Biochemist: This site on an anti-sigma factor antagonist from Streptomycetaceae mixes exposed hydrophobic side chains with charged and polar ones. How does a binder cover the greasy patches without stranding the polar groups away from water?

The target is: MEMNDPANAAAMPAPDGPGAEFRRTDDGALVCSLAGELDLDGVLAVGPALEEAVRSGAPLMVVDLSRVGFCDSSGLNLLLRTRTDADSAGTALRLAGAPDQLLRLLEITGADRVFALEPTLEHALAAR

The starting 81-residue minibinder is: SLKKLYEAIRPNELEYAFNPKGRLEELTTHLATDLYIIKHFSDPEIRRKAKKNALRWLKAIIKQFPEHEPEKDYFLELINQ

Computed backbone of the complex, before any changes:
Amino acid sequence: MEMNDPANAAAMPAPDGPGAEFRRTDDGALVCSLAGELDLDGVLAVGPALEEAVRSGAPLMVVDLSRVGFCDSSGLNLLLRTRTDADSAGTALRLAGAPDQLLRLLEITGADRVFALEPTLEHALAAR
Amino acid sequence: SLKKLYEAIRPNELEYAFNPKGRLEELTTHLATDLYIIKHFSDPEIRRKAKKNALRWLKAIIKQFPEHEPEKDYFLELINQ
């Protein structure tokens, strides 16, 4: 017996949990807006879509982190892998709106040196 | 030893995160990052999440590389600080 379970679908934390939304700008940049926590569960939820997006051939990909609430080793690893994949694809990668906890993590690991960090999505899309 | 690997990763975390030489290094780098969060953040919610994740990584290391079981308690002490 198969049941259409709206409570189960609503229990998937799509609105308030880990998620990724994608859009293209008029000039062809790819914007990936991440939300929720970038921990092991969050990476499992959004990682495959992010891997696919980075291979799409956009000249610029901006990852908007302004709605990310927490990032740990799993989230950091995903971002580093995304950078490696972007380099391989010839896609410029920028990170926008990283919250203070993530900025602190990037600083203490030295990863701030390997990412193009912008304070807002608008700055990231404007940077040439 | 696992302790020696962890000590090697700590000052070079970014290099190991980019290019782990195998599964043990990959898992241990995740553990090291979470231990670093536990050590350097005072926010209780951040620390709680990092401790939970560090335990998951330590358990995965011991499951996949059981020769390191004798070092488990050393890392449990670091997680619980």
């Amino acid at each position: 017996m198969e049941m259409n379970d709206p409570a189960n679908a609503a229990a998937m934390p799509a609105p308030d949990g880990p998620g990724a939304e994608f859009r293209r700008t008029d000039d062809g940049a790819l914007v990936c807006s991440l939300a929720g926590e970038l921990d092991l569960d969050g990476v499992l939820a959004v990682g495959p879509a992010l891997e696919e997006a980075v291979r799409s051939g956009a000249p610029l990909m901006v990852v908007d982190l302004s709605r990310v609430g927490f990032c740990d080793s799993s989230g950091l690893n995903l971002l580093l892998r995304t950078r490696t994949d972007a380099d391989s694809a010839g896609t410029a990668l920028r990170l926008a709106g990283a919250p203070d906890q993530l900025l602190r993590l990037l600083e203490i690991t030295g990863a701030d040196r390997v990412f193009a960090l912008e304070p807002t999505l608008e700055h990231a899309l404007a940077a040439r | 030893s696992l302790k020696k690997l962890y000590e090697a990763i700590r000052p070079n975390e970014l290099e190991y995160a980019f290019n782990p030489k195998g599964r043990l290094e990959e898992l241990t780098t995740h553990l090291a990052t979470d231990l670093y969060i536990i050590k350097h953040f005072s926010d209780p919610e951040i620390r709680r999440k990092a401790k939970k994740n560090a335990l998951r990584w330590l358990k995965a290391i011991i499951k996949q590389f059981p020769e390191h079981e004798p070092e488990k308690d050393y890392f449990l002490e670091l997680i619980n600080q």

Structural biologist: We can compare each trial with the template, meaning the best design so far. All structures and outcomes here come from computation, not from experiment.

Biochemist: What happens with phenylalanine 18 to arginine together with isoleucine 37 to threonine?

Structural biologist: Binder Phe18, in helix 2, rests on target Leu80, and binder Ile37, in helix 3, meets target Asp72 and Leu105. Predicted binding is essentially unchanged, so the template stays. The variant cannot be placed reliably, which leaves its tolerance of two polar replacements unexplained.

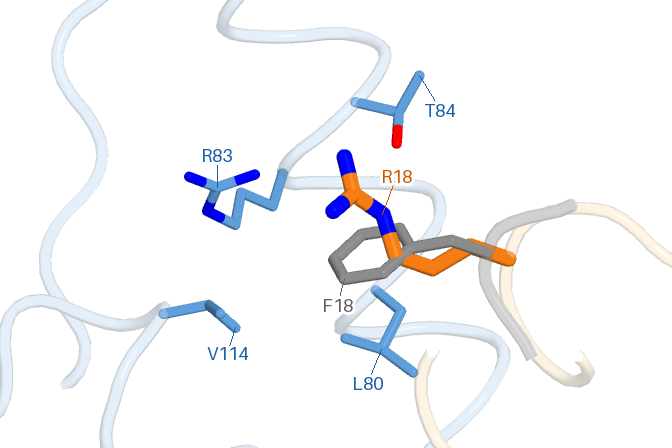
Phenylalanine 18 to arginine, with the old side chain gray, the new one orange, and target residues including Leu80 and Arg83 blue. Throughout, dashed lines are the polar contacts of just the one model drawn; the text counts only contacts that most of the models share.

Biochemist: And histidine 30 to glutamine with phenylalanine 41 to arginine?

Structural biologist: Binder His30, in helix 3, hydrogen-bonds to target Ser73, while Phe41, in a binder loop, lies against target Gln101 and Arg104. The pair reduces predicted binding. The new geometry is uncertain. An arginine might be repelled by target Arg104, but this trial cannot separate the edits.

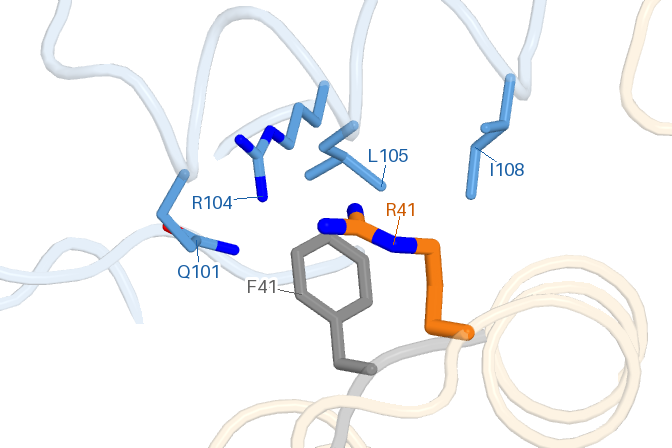
Phenylalanine 41 to arginine, with target Gln101, Arg104, Leu105 and Ile108.

Biochemist: What about aspartate 34 to tyrosine?

Structural biologist: Binder Asp34, in helix 3, sits near another negative charge, target Asp72. Predicted binding is reduced. No dependable structure shows why, though fitting in a bulky ring may cost more than relieving the repulsion gains.

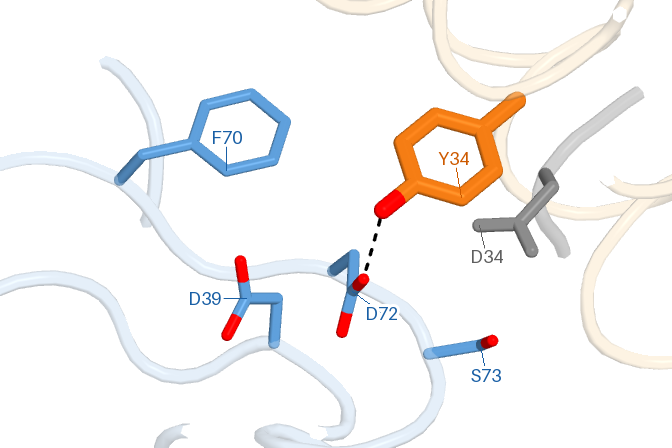
Aspartate 34 to tyrosine, with target Asp72 and Ser73.

Biochemist: How does leucine 14 to proline fare?

Structural biologist: From binder helix 2, Leu14 touches target Leu80, Gly110 and Ala111. Predicted binding stays about level, and the edit is not kept. Proline usually disturbs a helix, and without a trustworthy model of the complex I cannot say why no penalty appears.

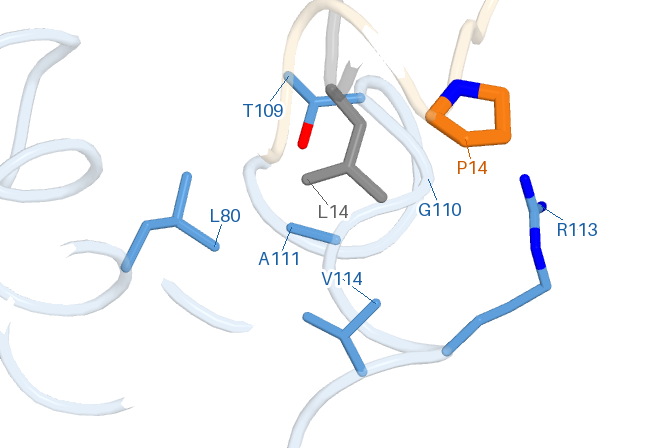
Leucine 14 to proline, with target Leu80, Gly110 and Ala111.

Biochemist: And isoleucine 46 to proline?

Structural biologist: Binder Ile46, in helix 4, leans on target Phe70 and Gln101. Here predicted binding is reduced. The variant's placement is unclear, but proline may sacrifice that packing or distort the helix.

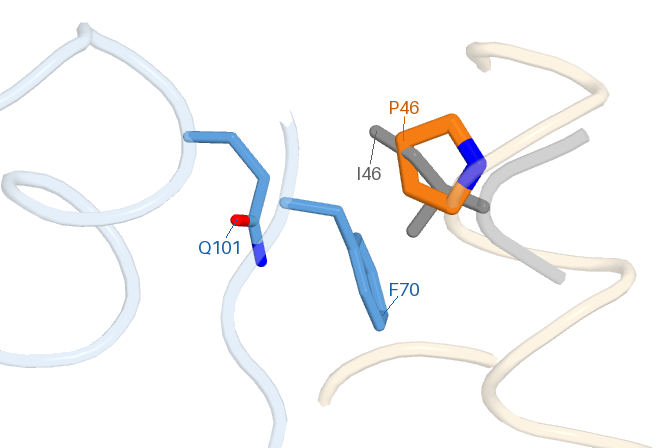
Isoleucine 46 to proline, with target Phe70 and Gln101.

Biochemist: What comes of glutamate 13 to isoleucine plus phenylalanine 18 to leucine?

Structural biologist: Both are in binder helix 2, where Glu13 grazes target Thr109 and Phe18 covers target Leu80. Predicted binding is greatly improved, and this becomes the template. Binder Ile13 now packs against target Thr109, the new leucine keeps the Leu80 contact, and binder His30 gains a hydrogen bond to target Asn77. Isoleucine plausibly suits threonine's methyl group better than a carboxylate does, although either edit could contribute.

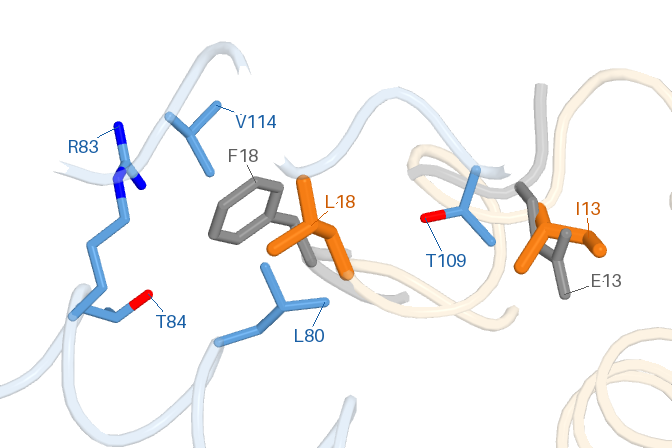
Glutamate 13 to isoleucine and phenylalanine 18 to leucine, with target Leu80 and Thr109.

Biochemist: What about lysine 49 to alanine with asparagine 53 to aspartate?

Structural biologist: In binder helix 4, Lys49 lies along target Glu37 and Phe70, forming a salt bridge with the glutamate, and Asn53 hydrogen-bonds to target Asp72. Predicted binding is sharply reduced. The alanine retains only the Phe70 contact. The aspartate hydrogen-bonds to target Ser73 but presses against Asp72, and binder His30 loses its bond to target Asn77. A lost salt bridge and added repulsion may both matter.

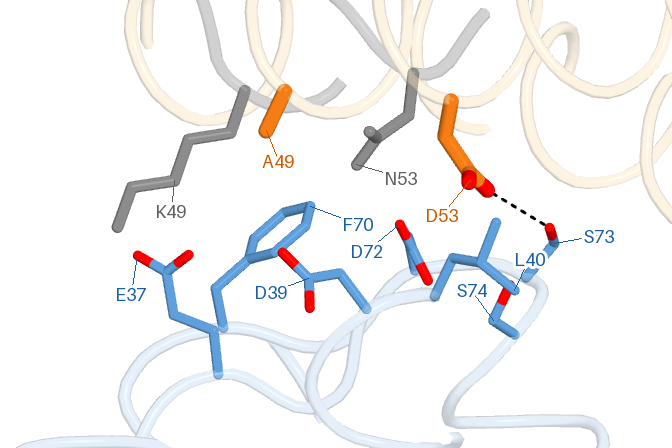
Lysine 49 to alanine and asparagine 53 to aspartate, with target Glu37, Phe70, Asp72 and Ser73.

Biochemist: And histidine 30 to tyrosine alongside aspartate 34 to arginine?

Structural biologist: The template's His30 hydrogen-bonds to target Ser73 and Asn77, and its Asp34 neighbours target Asp72. There is a large reduction in predicted binding. No reliable arrangement emerges. Arginine should complement the target's charge, but two larger side chains may overcrowd this spot.

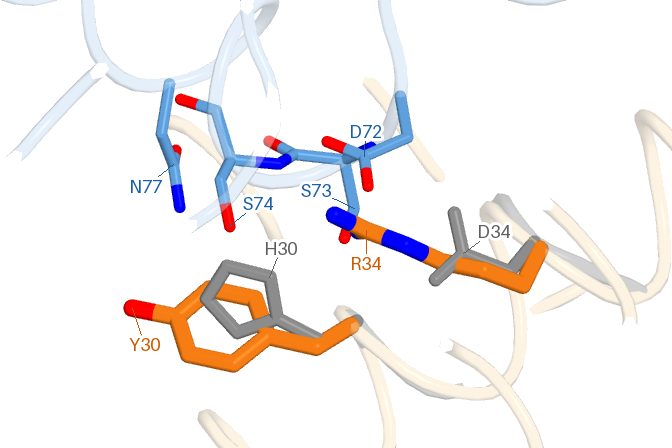
Histidine 30 to tyrosine and aspartate 34 to arginine, overlaid on the earlier design's pose, with target Asp72, Ser73 and Asn77.

Biochemist: What does isoleucine 13 to asparagine do?

Structural biologist: Binder Ile13 sits against target Thr109. The edit reduces predicted binding. Asparagine still reaches that threonine, but the bond from binder His30 to target Asn77 disappears. With glutamate also belonging to a weaker design, this position seems to prefer a nonpolar side chain.

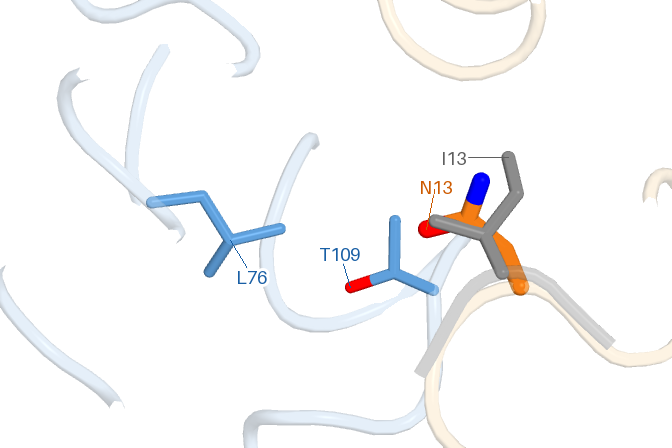
Isoleucine 13 to asparagine, with target Leu76 and Thr109.

Biochemist: How about lysine 49 to leucine?

Structural biologist: Binder Lys49 pairs with target Glu37 and touches Phe70. Predicted binding is reduced. Leucine contacts both, and binder Trp57 gains a contact with target Leu40, but the salt bridge is gone. Packing apparently cannot stand in for the charge.

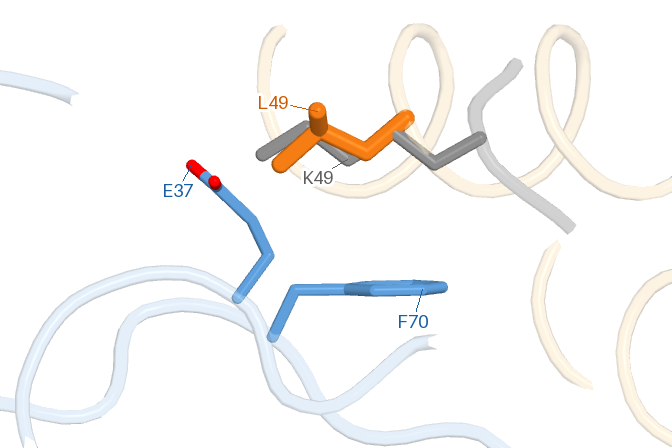
Lysine 49 to leucine, with target Glu37 and Phe70.

Biochemist: And isoleucine 37 to asparagine?

Structural biologist: Binder Ile37 nestles against target Asp72 and Leu105. With this edit, predicted binding is reduced. Asparagine trades those contacts for a hydrogen bond to target Gln101, probably a poor exchange for covering a leucine. Threonine caused no net loss earlier, but it keeps isoleucine's branching and came with another edit on another template.

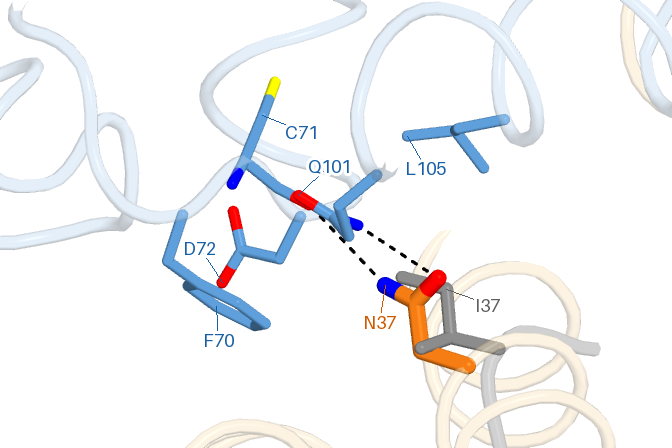
Isoleucine 37 to asparagine, with target Asp72, Gln101 and Leu105.

Biochemist: What happens with lysine 49 to phenylalanine?

Structural biologist: Binder Lys49 offers its charge to target Glu37 while lying against Phe70. Predicted binding is greatly reduced. The new contacts cannot be assigned with confidence. Like alanine and leucine, phenylalanine cannot form the salt bridge, and its rigid ring may also fit badly.

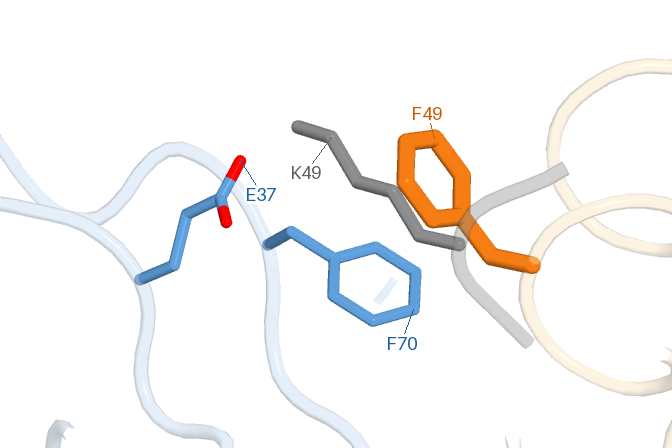
Lysine 49 to phenylalanine, with target Glu37 and Phe70.

Biochemist: And asparagine 53 to leucine?

Structural biologist: Binder Asn53 makes a hydrogen bond to target Asp72. The replacement reduces predicted binding. Leucine lies against the aspartate without that bond, likely screening its charge from water while offering no polar partner.

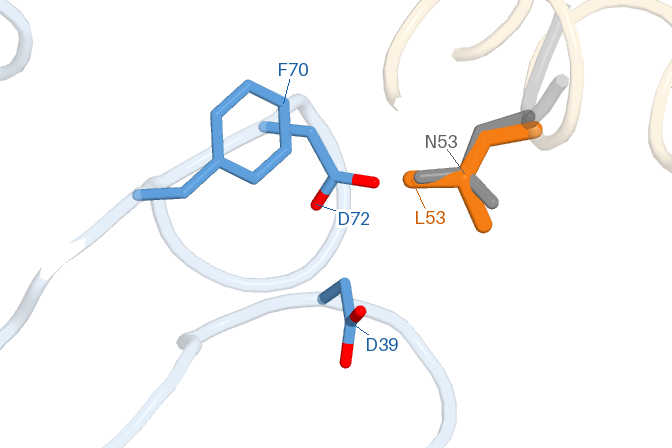
Asparagine 53 to leucine, with target Asp39, Phe70 and Asp72.

Biochemist: How does tyrosine 36 to glutamate fare?

Structural biologist: Binder Tyr36, in helix 3, rests on target Ile108. Predicted binding is much improved, and the edit joins the template. Glutamate only brushes that isoleucine, but binder Leu14 now reaches target Val114, and binder Asp34 and Trp57 both hydrogen-bond to target Ser73. Removing the ring may let the binder settle more favorably, since glutamate's own contacts do not explain the gain.

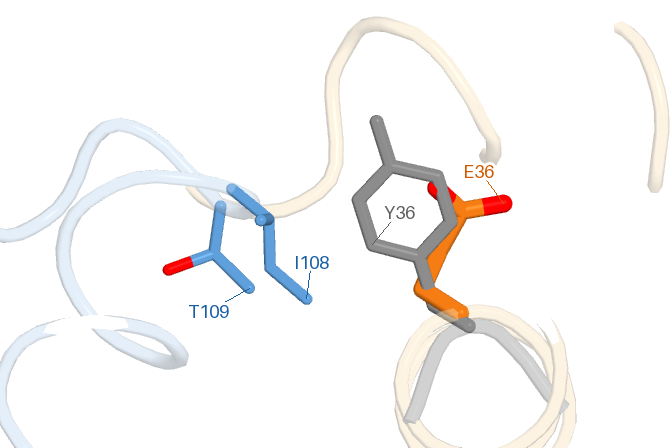
Tyrosine 36 to glutamate, with target Ile108 and Thr109.

Biochemist: What about asparagine 53 to alanine?

Structural biologist: Binder Asn53 still hydrogen-bonds to target Asp72 in this template. Predicted binding is improved, so alanine is carried forward. It scarcely reaches the aspartate, while binder Asp34 now packs against target Ser73 and binder Arg56 against target Leu40. Given the losses with leucine and, in a paired edit, aspartate, I infer that a small, neutral side chain leaves room for its neighbours to close in.

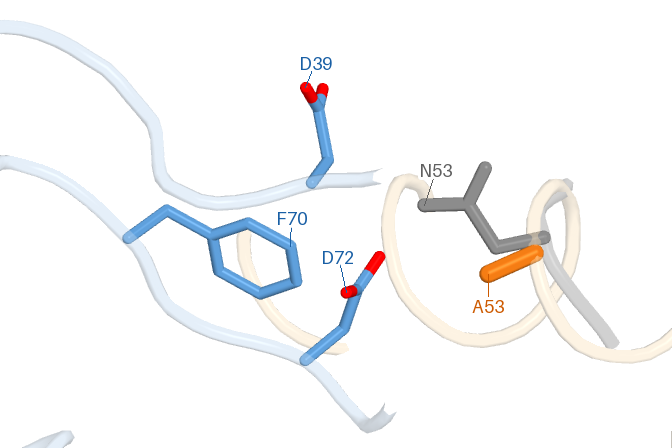
Asparagine 53 to alanine, with target Asp39, Phe70 and Asp72.

Biochemist: And histidine 30 to glutamine by itself?

Structural biologist: Binder His30 touches target Ser73 and Asn77, hydrogen-bonding to the serine. Predicted binding is about unchanged, and the template keeps histidine. Glutamine stays against Ser73 with a hydrogen bond involving the backbone, which may be enough. That hints that the earlier paired loss owed more to replacing binder Phe41, though the templates differ.

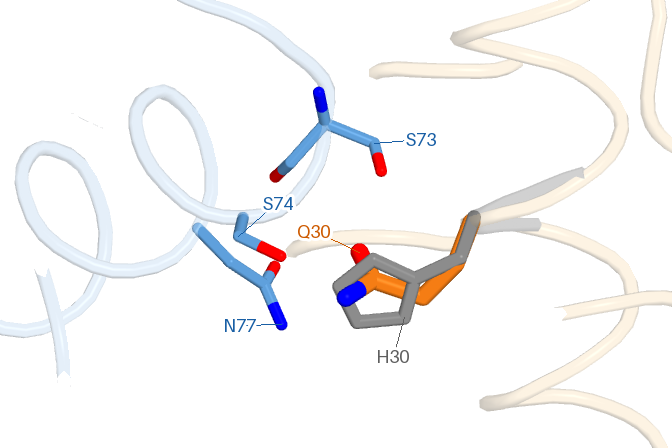
Histidine 30 to glutamine, with target Ser73, Ser74 and Asn77.

Biochemist: Which design comes out best overall?

Structural biologist: The one carrying glutamate 13 to isoleucine, phenylalanine 18 to leucine, tyrosine 36 to glutamate and asparagine 53 to alanine. Its predicted binding is greatly improved over the start, and its interface is modelled with confidence.

Its sequence is: SLKKLYEAIRPNILEYALNPKGRLEELTTHLATDLEIIKHFSDPEIRRKAKKAALRWLKAIIKQFPEHEPEKDYFLELINQ

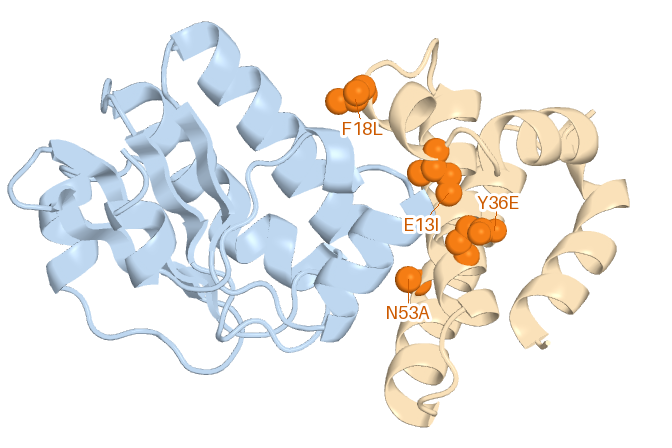
The final complex, with the target pale blue, the binder pale orange, and side chains that differ from the start as orange spheres.

Biochemist: So what does this target want from a binder?

Structural biologist: The predictions favor aliphatic side chains at binder positions 13 and 37, against target Thr109 and Leu105. In the best model, binder Leu14 and Leu18 cover target Leu80, while binder Phe41 and Ile46 meet target Gln101, though their individual importance is less certain. Target Ser73 is the polar hub, hydrogen-bonded by binder His30, Asp34 and Trp57, with glutamine tolerated in place of the histidine.

They also favor lysine at binder position 49 to pair with target Glu37, a small residue at 53, and glutamate over tyrosine at 36. They argue against removing the charge at binder position 49, adding bulk at 34, putting asparagine at 13 or 37 or proline at 46, and crowding target Asp72 from position 53 with leucine or, probably, another acid.